A minibinder against an Rrf2 family transcriptional regulator

The surface covered by this binder brought together two main stretches of its target, an Rrf2 family transcriptional regulator from Bacillales: a helix and adjoining loop near the start of the chain, and the helix at its far end. The binder was a helical protein of 82 residues. Every structure and effect on binding described here was computed, so each is a plausible estimate and none is a measurement.

Target sequence: MKNNRLAVSIHILSLAALHSREQLTSDFIARSIQTNSVVVRRLTSELKHAGLLTSQPGITGIQLTRLSTDITLLDIYKAIQGNQESVFAIHQNPNPHCEVGANIQSTLDTTFGKVQQAIEKELSNQTLQDIVNDLFE

Starting binder sequence: SEAARRELREKWPILREVVASQLVKHGYSPEETAAVLEEFRRGYERAEDVRDAYALARRFSKLIKRGAETGDPEEAIRLMRQ

Computed backbone of the complex, before any changes:
């Protein structure tokens, strides 16, 4: 199953880094991503809740709460994780009367945990500013 | 306006870093880098709003790349001064 929530969130934050707040309506952002405004509003709300974006009543648009160099890709990933704590899920309720079924969950917890740590380490090494810089190539 | 000037000040470190990053990627010398960043700062001071500033960063990025591709960074800097 594709999950593009991280990519779309990075797209939203990149627009916020590069454009005036008055341009950054849900409609403008939705047109840039080519998605609907409901998806944009939901992700924007999650990013605001995480403290990465802000808006003010009576003032059009959204803006970053801190410098692009101070926002890691891990910060963004954590902001939109929801109930999903890792990239890979393990099937539930394997047959406990099979030696494989009895032990597979704990075995894969270890392996997938190492993969998750590697993903999070790499995301922590990159910033929104790195993404913004690459957009101009 | 005062709001536009405030936003320009907030965006300066972001857009300066974009231009600086392009100079590093394209192998500009320290002297050439200093010259380009000073021209960017001067143009930025004349910007009326963030849209102008974004367009300026785009123009500088294209000239930086062209100077590297043609092997003539001095021509790119001359065009930036215009």
């Amino acid at each position: 199953m594709k999950n593009n929530r991280l990519a779309v969130s990075i797209h939203i934050l990149s627009l916020a880094a590069l454009h005036s707040r008055e341009q950054l309506t849900s409609d403008f952002i939705a047109r840039s991503i080519q998605t609907n405004s409901v998806v944009v509003r939901r992700l924007t709300s999650e990013l605001k809740h995480a403290g990465l974006l802000t808006s003010q009543p009576g003032i059009t648009g959204i803006q970053l709460t801190r410098l692009s160099t101070d926002i890691t890709l891990l910060d963004i990933y954590k902001a939109i994780q929801g109930n999903q704590e890792s990239v890979f899920a393990i099937h539930q309720n394997p047959n406990p009367h099979c030696e494989v079924g009895a032990n597979i969950q704990s075995t894969l917890d270890t392996t997938f945990g190492k993969v998750q740590q590697a993903i999070e380490k790499e995301l922590s090494n990159q910033t929104l500013q790195d993404i913004v810089n690459d957009l101009f190539e | 306006s005062e709001a536009a000037r405030r936003e320009l000040r907030e965006k300066w470190p972001i857009l300066r870093e974009v231009v600086a990053s392009q100079l590093v990627k394209h192998g500009y010398s320290p002297e050439e880098t200093a010259a380009v960043l000073e021209e960017f700062r001067r143009g930025y001071e004349r910007a009326e709003d963030v849209r102008d500033a974004y367009a300026l960063a785009r123009r500088f990025s294209k000239l930086i790349k062209r100077g590297a591709e043609t092997g003539d960074p001095e021509e790119a800097i001359r065009l930036m001064r215009q």

In the starting model, the binder's first helix ran from the target's Ala16, Ala17, Ser20 and Arg21 across to Gln129, Asn133, Phe136 and Glu137. Its third helix lay against the target's Leu18, His19, Ser20, Gln23 and Phe136. Each round made one or more replacements in the best binder so far, called the reference, and compared the variant with it.

Round 1 put glutamine in place of the binder's Arg51, and the variant came out behind in the prediction. Arg51, on the third helix, had rested against the target's Gln23. The glutamine variant could not be placed reliably on the target, so its contacts offered no explanation, and the starting design remained the reference.

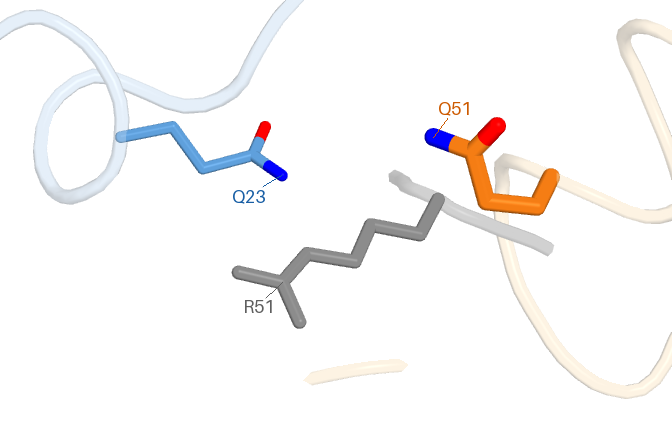
Glutamine (orange) in place of Arg51 (gray), beside the target's Gln23 (blue). Dashes in these pictures mark polar contacts in a single prediction; a bond that most other predictions lack is treated as absent in the text.

Round 2 tried glutamate in place of Ala57, which was predicted to destabilize the complex greatly. The alanine's methyl group, on the third helix, had sat against the ring of the target's Phe136. No dependable arrangement emerged for the variant, but a longer, charged side chain would plausibly crowd that ring and be costly to remove from water. Alanine stayed.

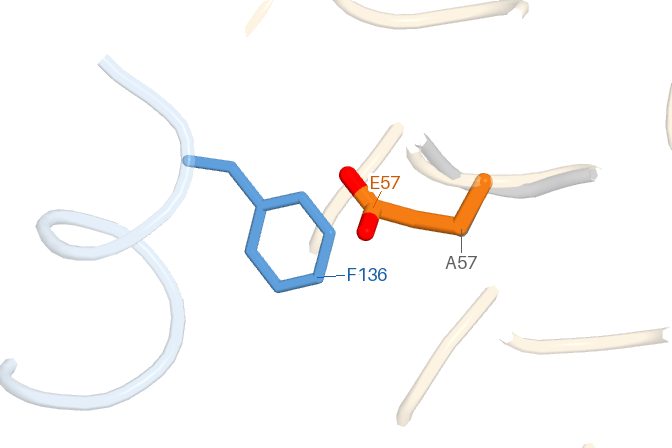
Glutamate in place of Ala57, laid onto the earlier design's pose, with the target's Phe136.

In round 3, valine in place of Ile14 left predicted affinity about the same. Like isoleucine, valine touched the target's Ala17 from the first helix and formed a backbone hydrogen bond to Gln129, a kind of bond that needs no particular side chain. The binder's Tyr54 also gained contact with the target's His19, without evident benefit. The reference did not change.

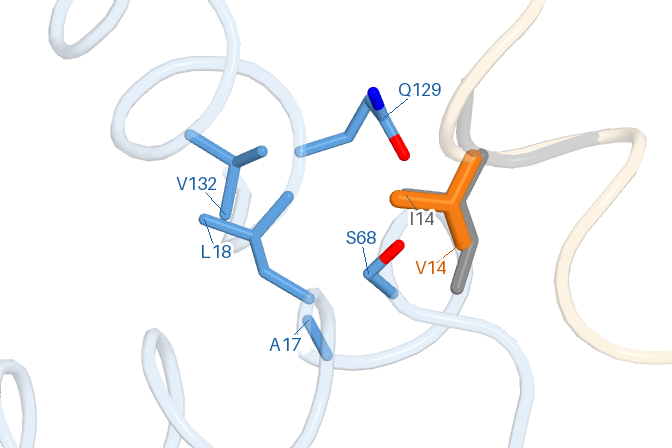
Valine in place of Ile14, among the target's Ala17, Leu18, Ser68, Gln129 and Val132.

Leucine in place of Val18, in round 4, was expected to reduce affinity sharply. Valine had met the target's Phe136 from the first helix, whereas the leucine variant's position on the target was uncertain. Both side chains are hydrophobic, which suggested that size and branching mattered here as well. Valine was kept.

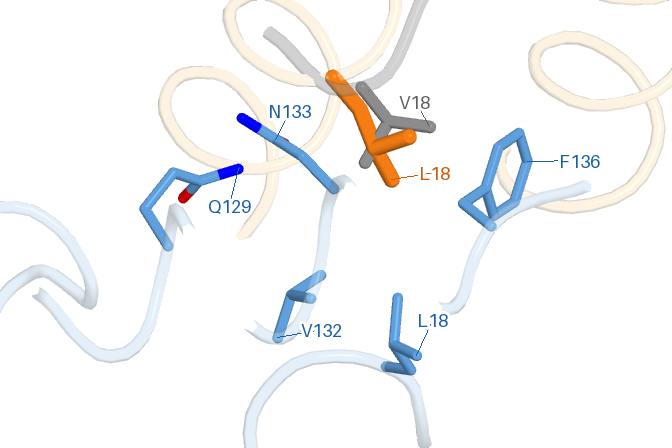
Leucine in place of Val18, near the target's Leu18, Gln129, Val132, Asn133 and Phe136.

Round 5 combined arginine in place of Lys25 with glutamine in place of Ala57, and the pair came out far behind in the prediction. Lys25, on the first helix, had formed a salt bridge with the target's Glu137, while Ala57 had touched Phe136. The new contacts could not be trusted. Arginine preserves the positive charge, so crowding at position 57 was a reasonable suspect, but neither replacement was tested alone. Both were dropped.

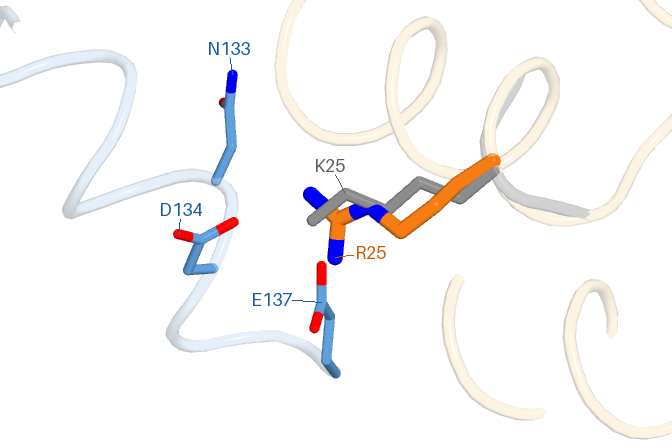
Arginine in place of Lys25, laid onto the earlier design's pose, with the target's Asn133, Asp134 and Glu137.

Round 6 put lysine in place of Val18 and phenylalanine in place of Tyr54, a combination predicted to destabilize the complex severely. Both original residues had bordered the target's Phe136, and Tyr54, on the third helix, had also reached the target's Leu18. The variant had no clear binding geometry and was set aside. A charge in this nonpolar patch, the loss of tyrosine's hydroxyl, or both could have been responsible.

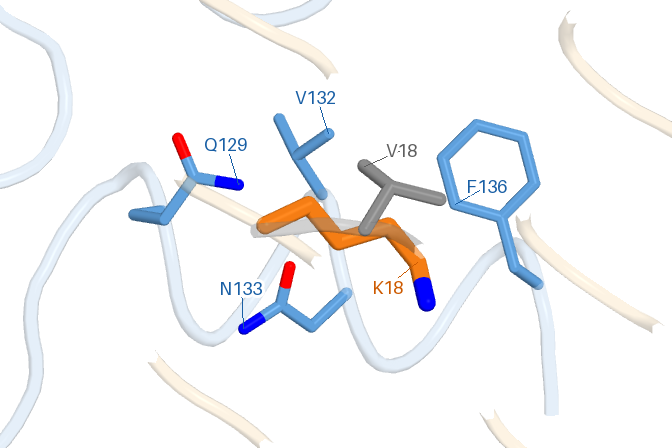
Lysine in place of Val18, near the target's Gln129, Val132, Asn133 and Phe136.

In round 7, methionine in place of Lys11 was expected to reduce affinity greatly. From the first helix, lysine had leaned on the target's Ala17 and hydrogen bonded to the backbone of Ala16 and Ala17. Carbonyl oxygens near a helix end suit a positively charged donor, which methionine lacks. That probably explained the loss, although the variant's modelled structure was too uncertain to confirm it. Lysine stayed.

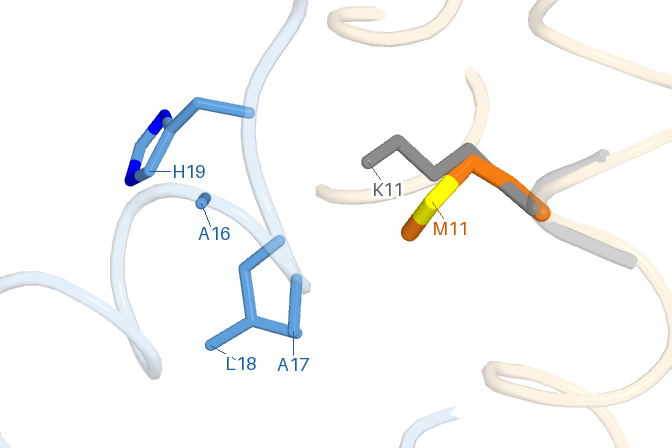
Methionine in place of Lys11, laid onto the earlier design's pose, with the target's Ala16, Ala17, Leu18 and His19.

Round 8 tried asparagine in place of Gln22, and it fell far behind in the prediction. This first-helix glutamine had hydrogen bonded to the backbone of the target's Asn133. Asparagine carries the same amide on a chain one carbon shorter, so it may have been unable to reach. No reliable placement was available to check this, and glutamine was retained.

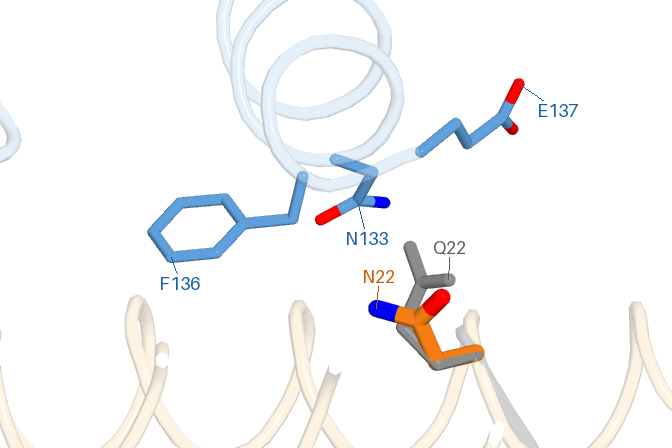
Asparagine in place of Gln22, laid onto the earlier design's pose, with the target's Asn133, Phe136 and Glu137.

Tryptophan in place of Tyr54, in round 9, was predicted to destabilize the complex. Tyrosine had spanned the target's Leu18 and Phe136, linking the two stretches of the site. Where the tryptophan would sit remained unclear, but its larger double ring perhaps fitted that space less well. The reference kept tyrosine.

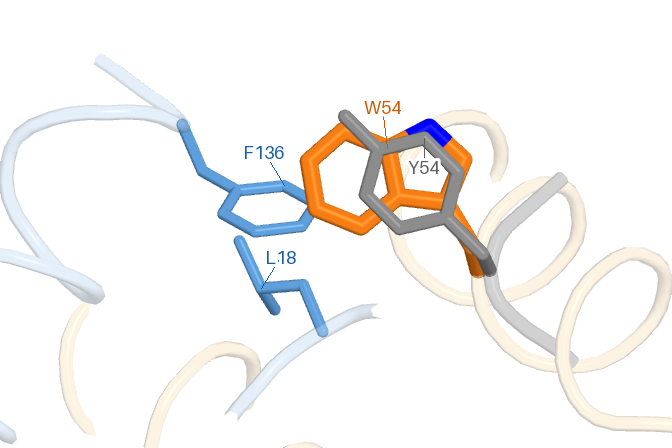
Tryptophan in place of Tyr54, beside the target's Leu18 and Phe136.

Round 10 paired glutamine in place of Glu7 with tyrosine in place of Lys11, and together they were expected to reduce affinity steeply. Glu7, on the first helix, had hydrogen bonded to the target's Ser20 and the backbone of Arg21, next to the backbone bonds made by Lys11. The variant yielded no trustworthy interface and was dropped. Losing lysine might have been enough, as round 7 suggested, so the effect of glutamine remained unknown.

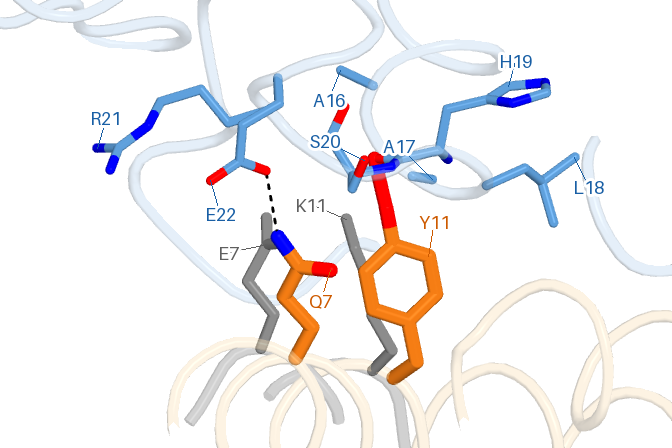
Tyrosine in place of Lys11 and glutamine in place of Glu7, along the target's Ala16 through Glu22.

Round 11 put phenylalanine in place of Leu15, which was predicted to stabilize the complex greatly. Leucine, on the first helix, had only grazed the target's Leu18, whereas the aromatic ring packed against it. The larger side chain probably filled spare room and buried more nonpolar surface. The binder's Glu7 lost its hydrogen bond to the target's Ser20, apparently an affordable loss. This variant became the reference.

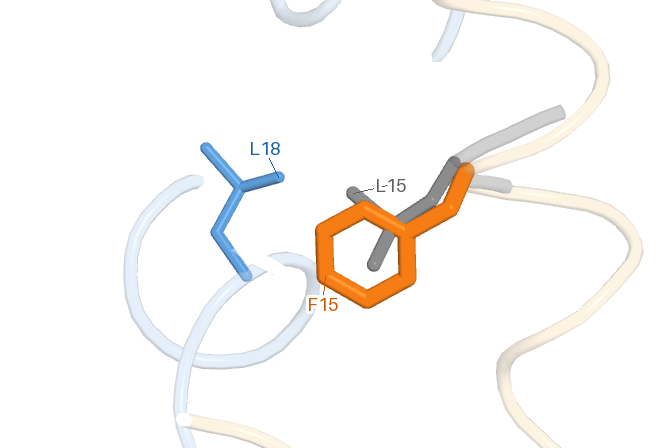
Phenylalanine in place of Leu15, beside the target's Leu18.

In round 12, lysine in place of Ala57 came out far behind the new reference in the prediction. Alanine's contact with the target's Phe136 gave way to an uncertain interface. Negative and positive side chains had now both fared badly here, as had neutral glutamine within a pair, suggesting a need for something small and nonpolar. Alanine again stayed.

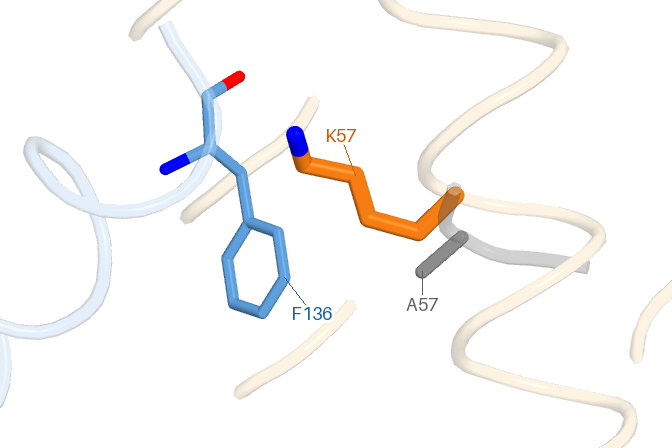
Lysine in place of Ala57, beside the target's Phe136.

Serine in place of Arg51, in round 13, was expected to enhance affinity. Arginine had lain against the target's Gln23, which serine scarcely reached, so the contacts did not explain the gain. Simply removing the charge was also an incomplete answer, since glutamine had fallen behind in the starting design. A small residue may have been easier to accommodate. Ser51 joined Phe15 in the reference.

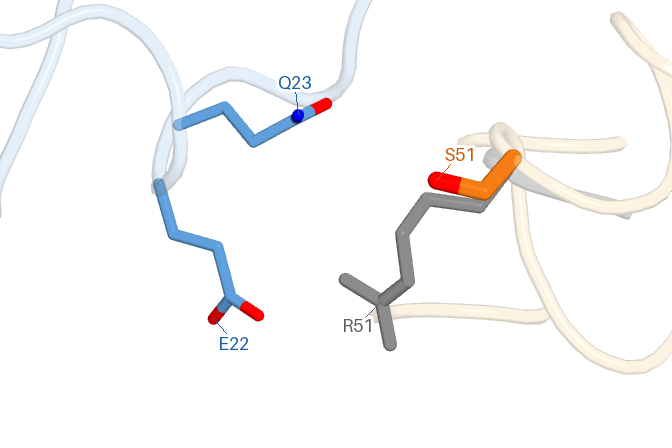
Serine in place of Arg51, near the target's Glu22 and Gln23.

Round 14 tried aspartate in place of Glu17, and the variant came out about level in the prediction. The shorter acid, on the first helix, still rested on the target's Gln129. Elsewhere, the binder's Pro13 lost contact with the target's Leu67 at no apparent cost. The reference kept glutamate.

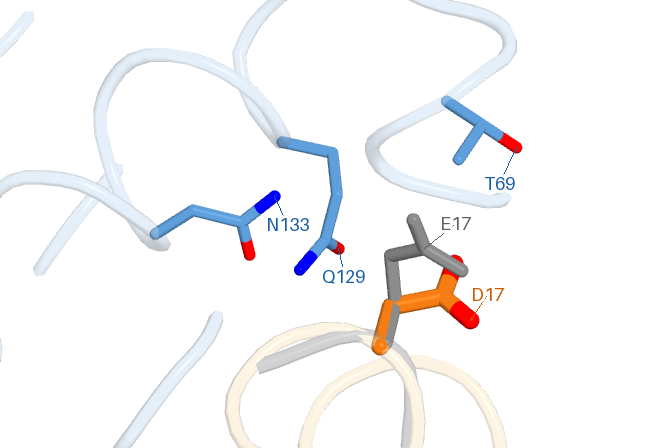
Aspartate in place of Glu17, near the target's Thr69, Gln129 and Asn133.

In round 15, serine in place of Val50 was predicted to destabilize the complex. Serine kept this third-helix position's contacts with the target's His19 and Ser20, and added hydrogen bonds to the Ser20 backbone and Gln23. The binder's Ser51 also bonded to Gln23, and its Glu7 touched the target's Arg21 and bonded to Gln63, while its Gln22 lost contact with the target's Phe136. New hydrogen bonds must repay the cost of separating polar groups from water, and these may have been worth less than valine's nonpolar packing. Valine was retained.

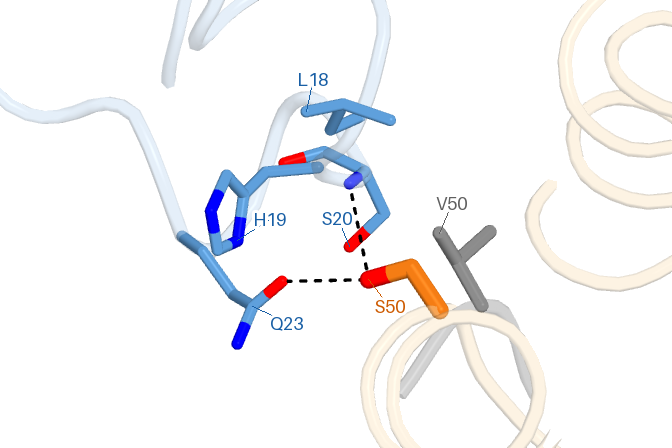
Serine in place of Val50, with the target's Leu18, His19, Ser20 and Gln23.

Round 16 combined threonine in place of Ile14 with leucine in place of Arg58, and the pair came out ahead in the prediction. Threonine kept the backbone hydrogen bond to the target's Gln129 but gave up the contact with Ala17. Leucine, on the third helix, lay against the target's Phe136 as arginine had. A nonpolar neighbor may have suited that ring better, but neither replacement could be credited separately. Both entered the reference.

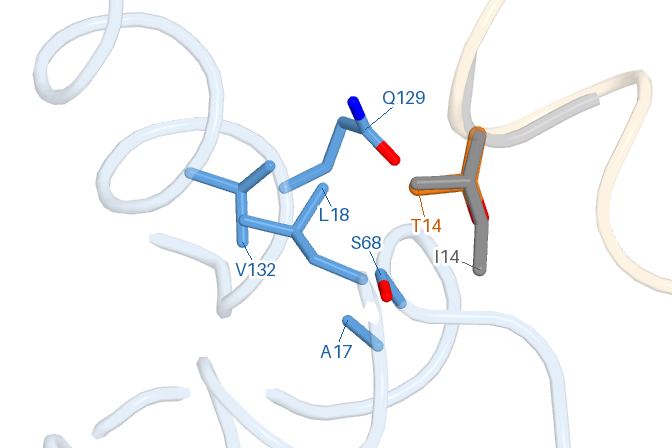
Threonine in place of Ile14, among the target's Ala17, Leu18, Ser68, Gln129 and Val132.

Round 17 put aspartate in place of Glu17 in this updated reference, and expected affinity was essentially unchanged. Either acid touched the target's Gln129, as in round 14, suggesting that the difference in length mattered little. Glutamate stayed.

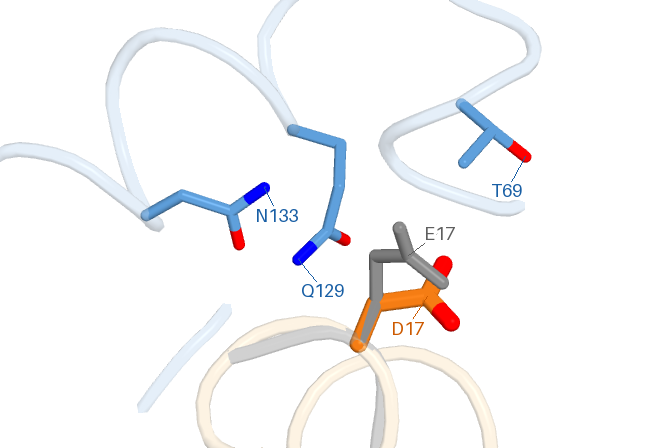
Aspartate in place of Glu17, with the target's Thr69, Gln129 and Asn133.

The best design overall was the one from round 16, carrying threonine in place of Ile14, phenylalanine in place of Leu15, serine in place of Arg51 and leucine in place of Arg58. It came out far ahead of the starting design in the prediction, and its interface was modelled with confidence.

Final binder sequence: SEAARRELREKWPTFREVVASQLVKHGYSPEETAAVLEEFRRGYERAEDVSDAYALALRFSKLIKRGAETGDPEEAIRLMRQ

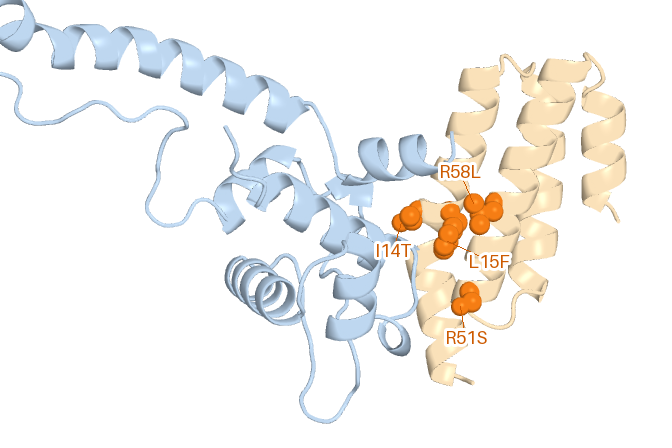
The whole final complex, with the target in pale blue, the binder in pale orange and the side chains that differ from the start as orange spheres.

Taken together, the predictions favored a closely fitted, largely nonpolar core over the target's Leu18 and Phe136. On the binder, that meant phenylalanine at 15, valine at 18, tyrosine at 54 and alanine at 57, with leucine at 58 and threonine at 14 supported only as a pair. Extra bulk helped at 15, where the original residue fell short of the target, but was disfavored at 18, 54 and 57, which already made contact.

Around that core, the predictions favored lysine at 11 and glutamine at 22, both able to reach the target's backbone, along with valine at 50 and serine at 51. Either acid served at 17, while the binder's Glu7 and Lys25 kept polar contacts but were never tested alone. The changes to avoid were long or charged side chains at 18 and 57, removing the donor at 11, shortening the amide at 22, and trading nonpolar packing at 50 for extra hydrogen bonds.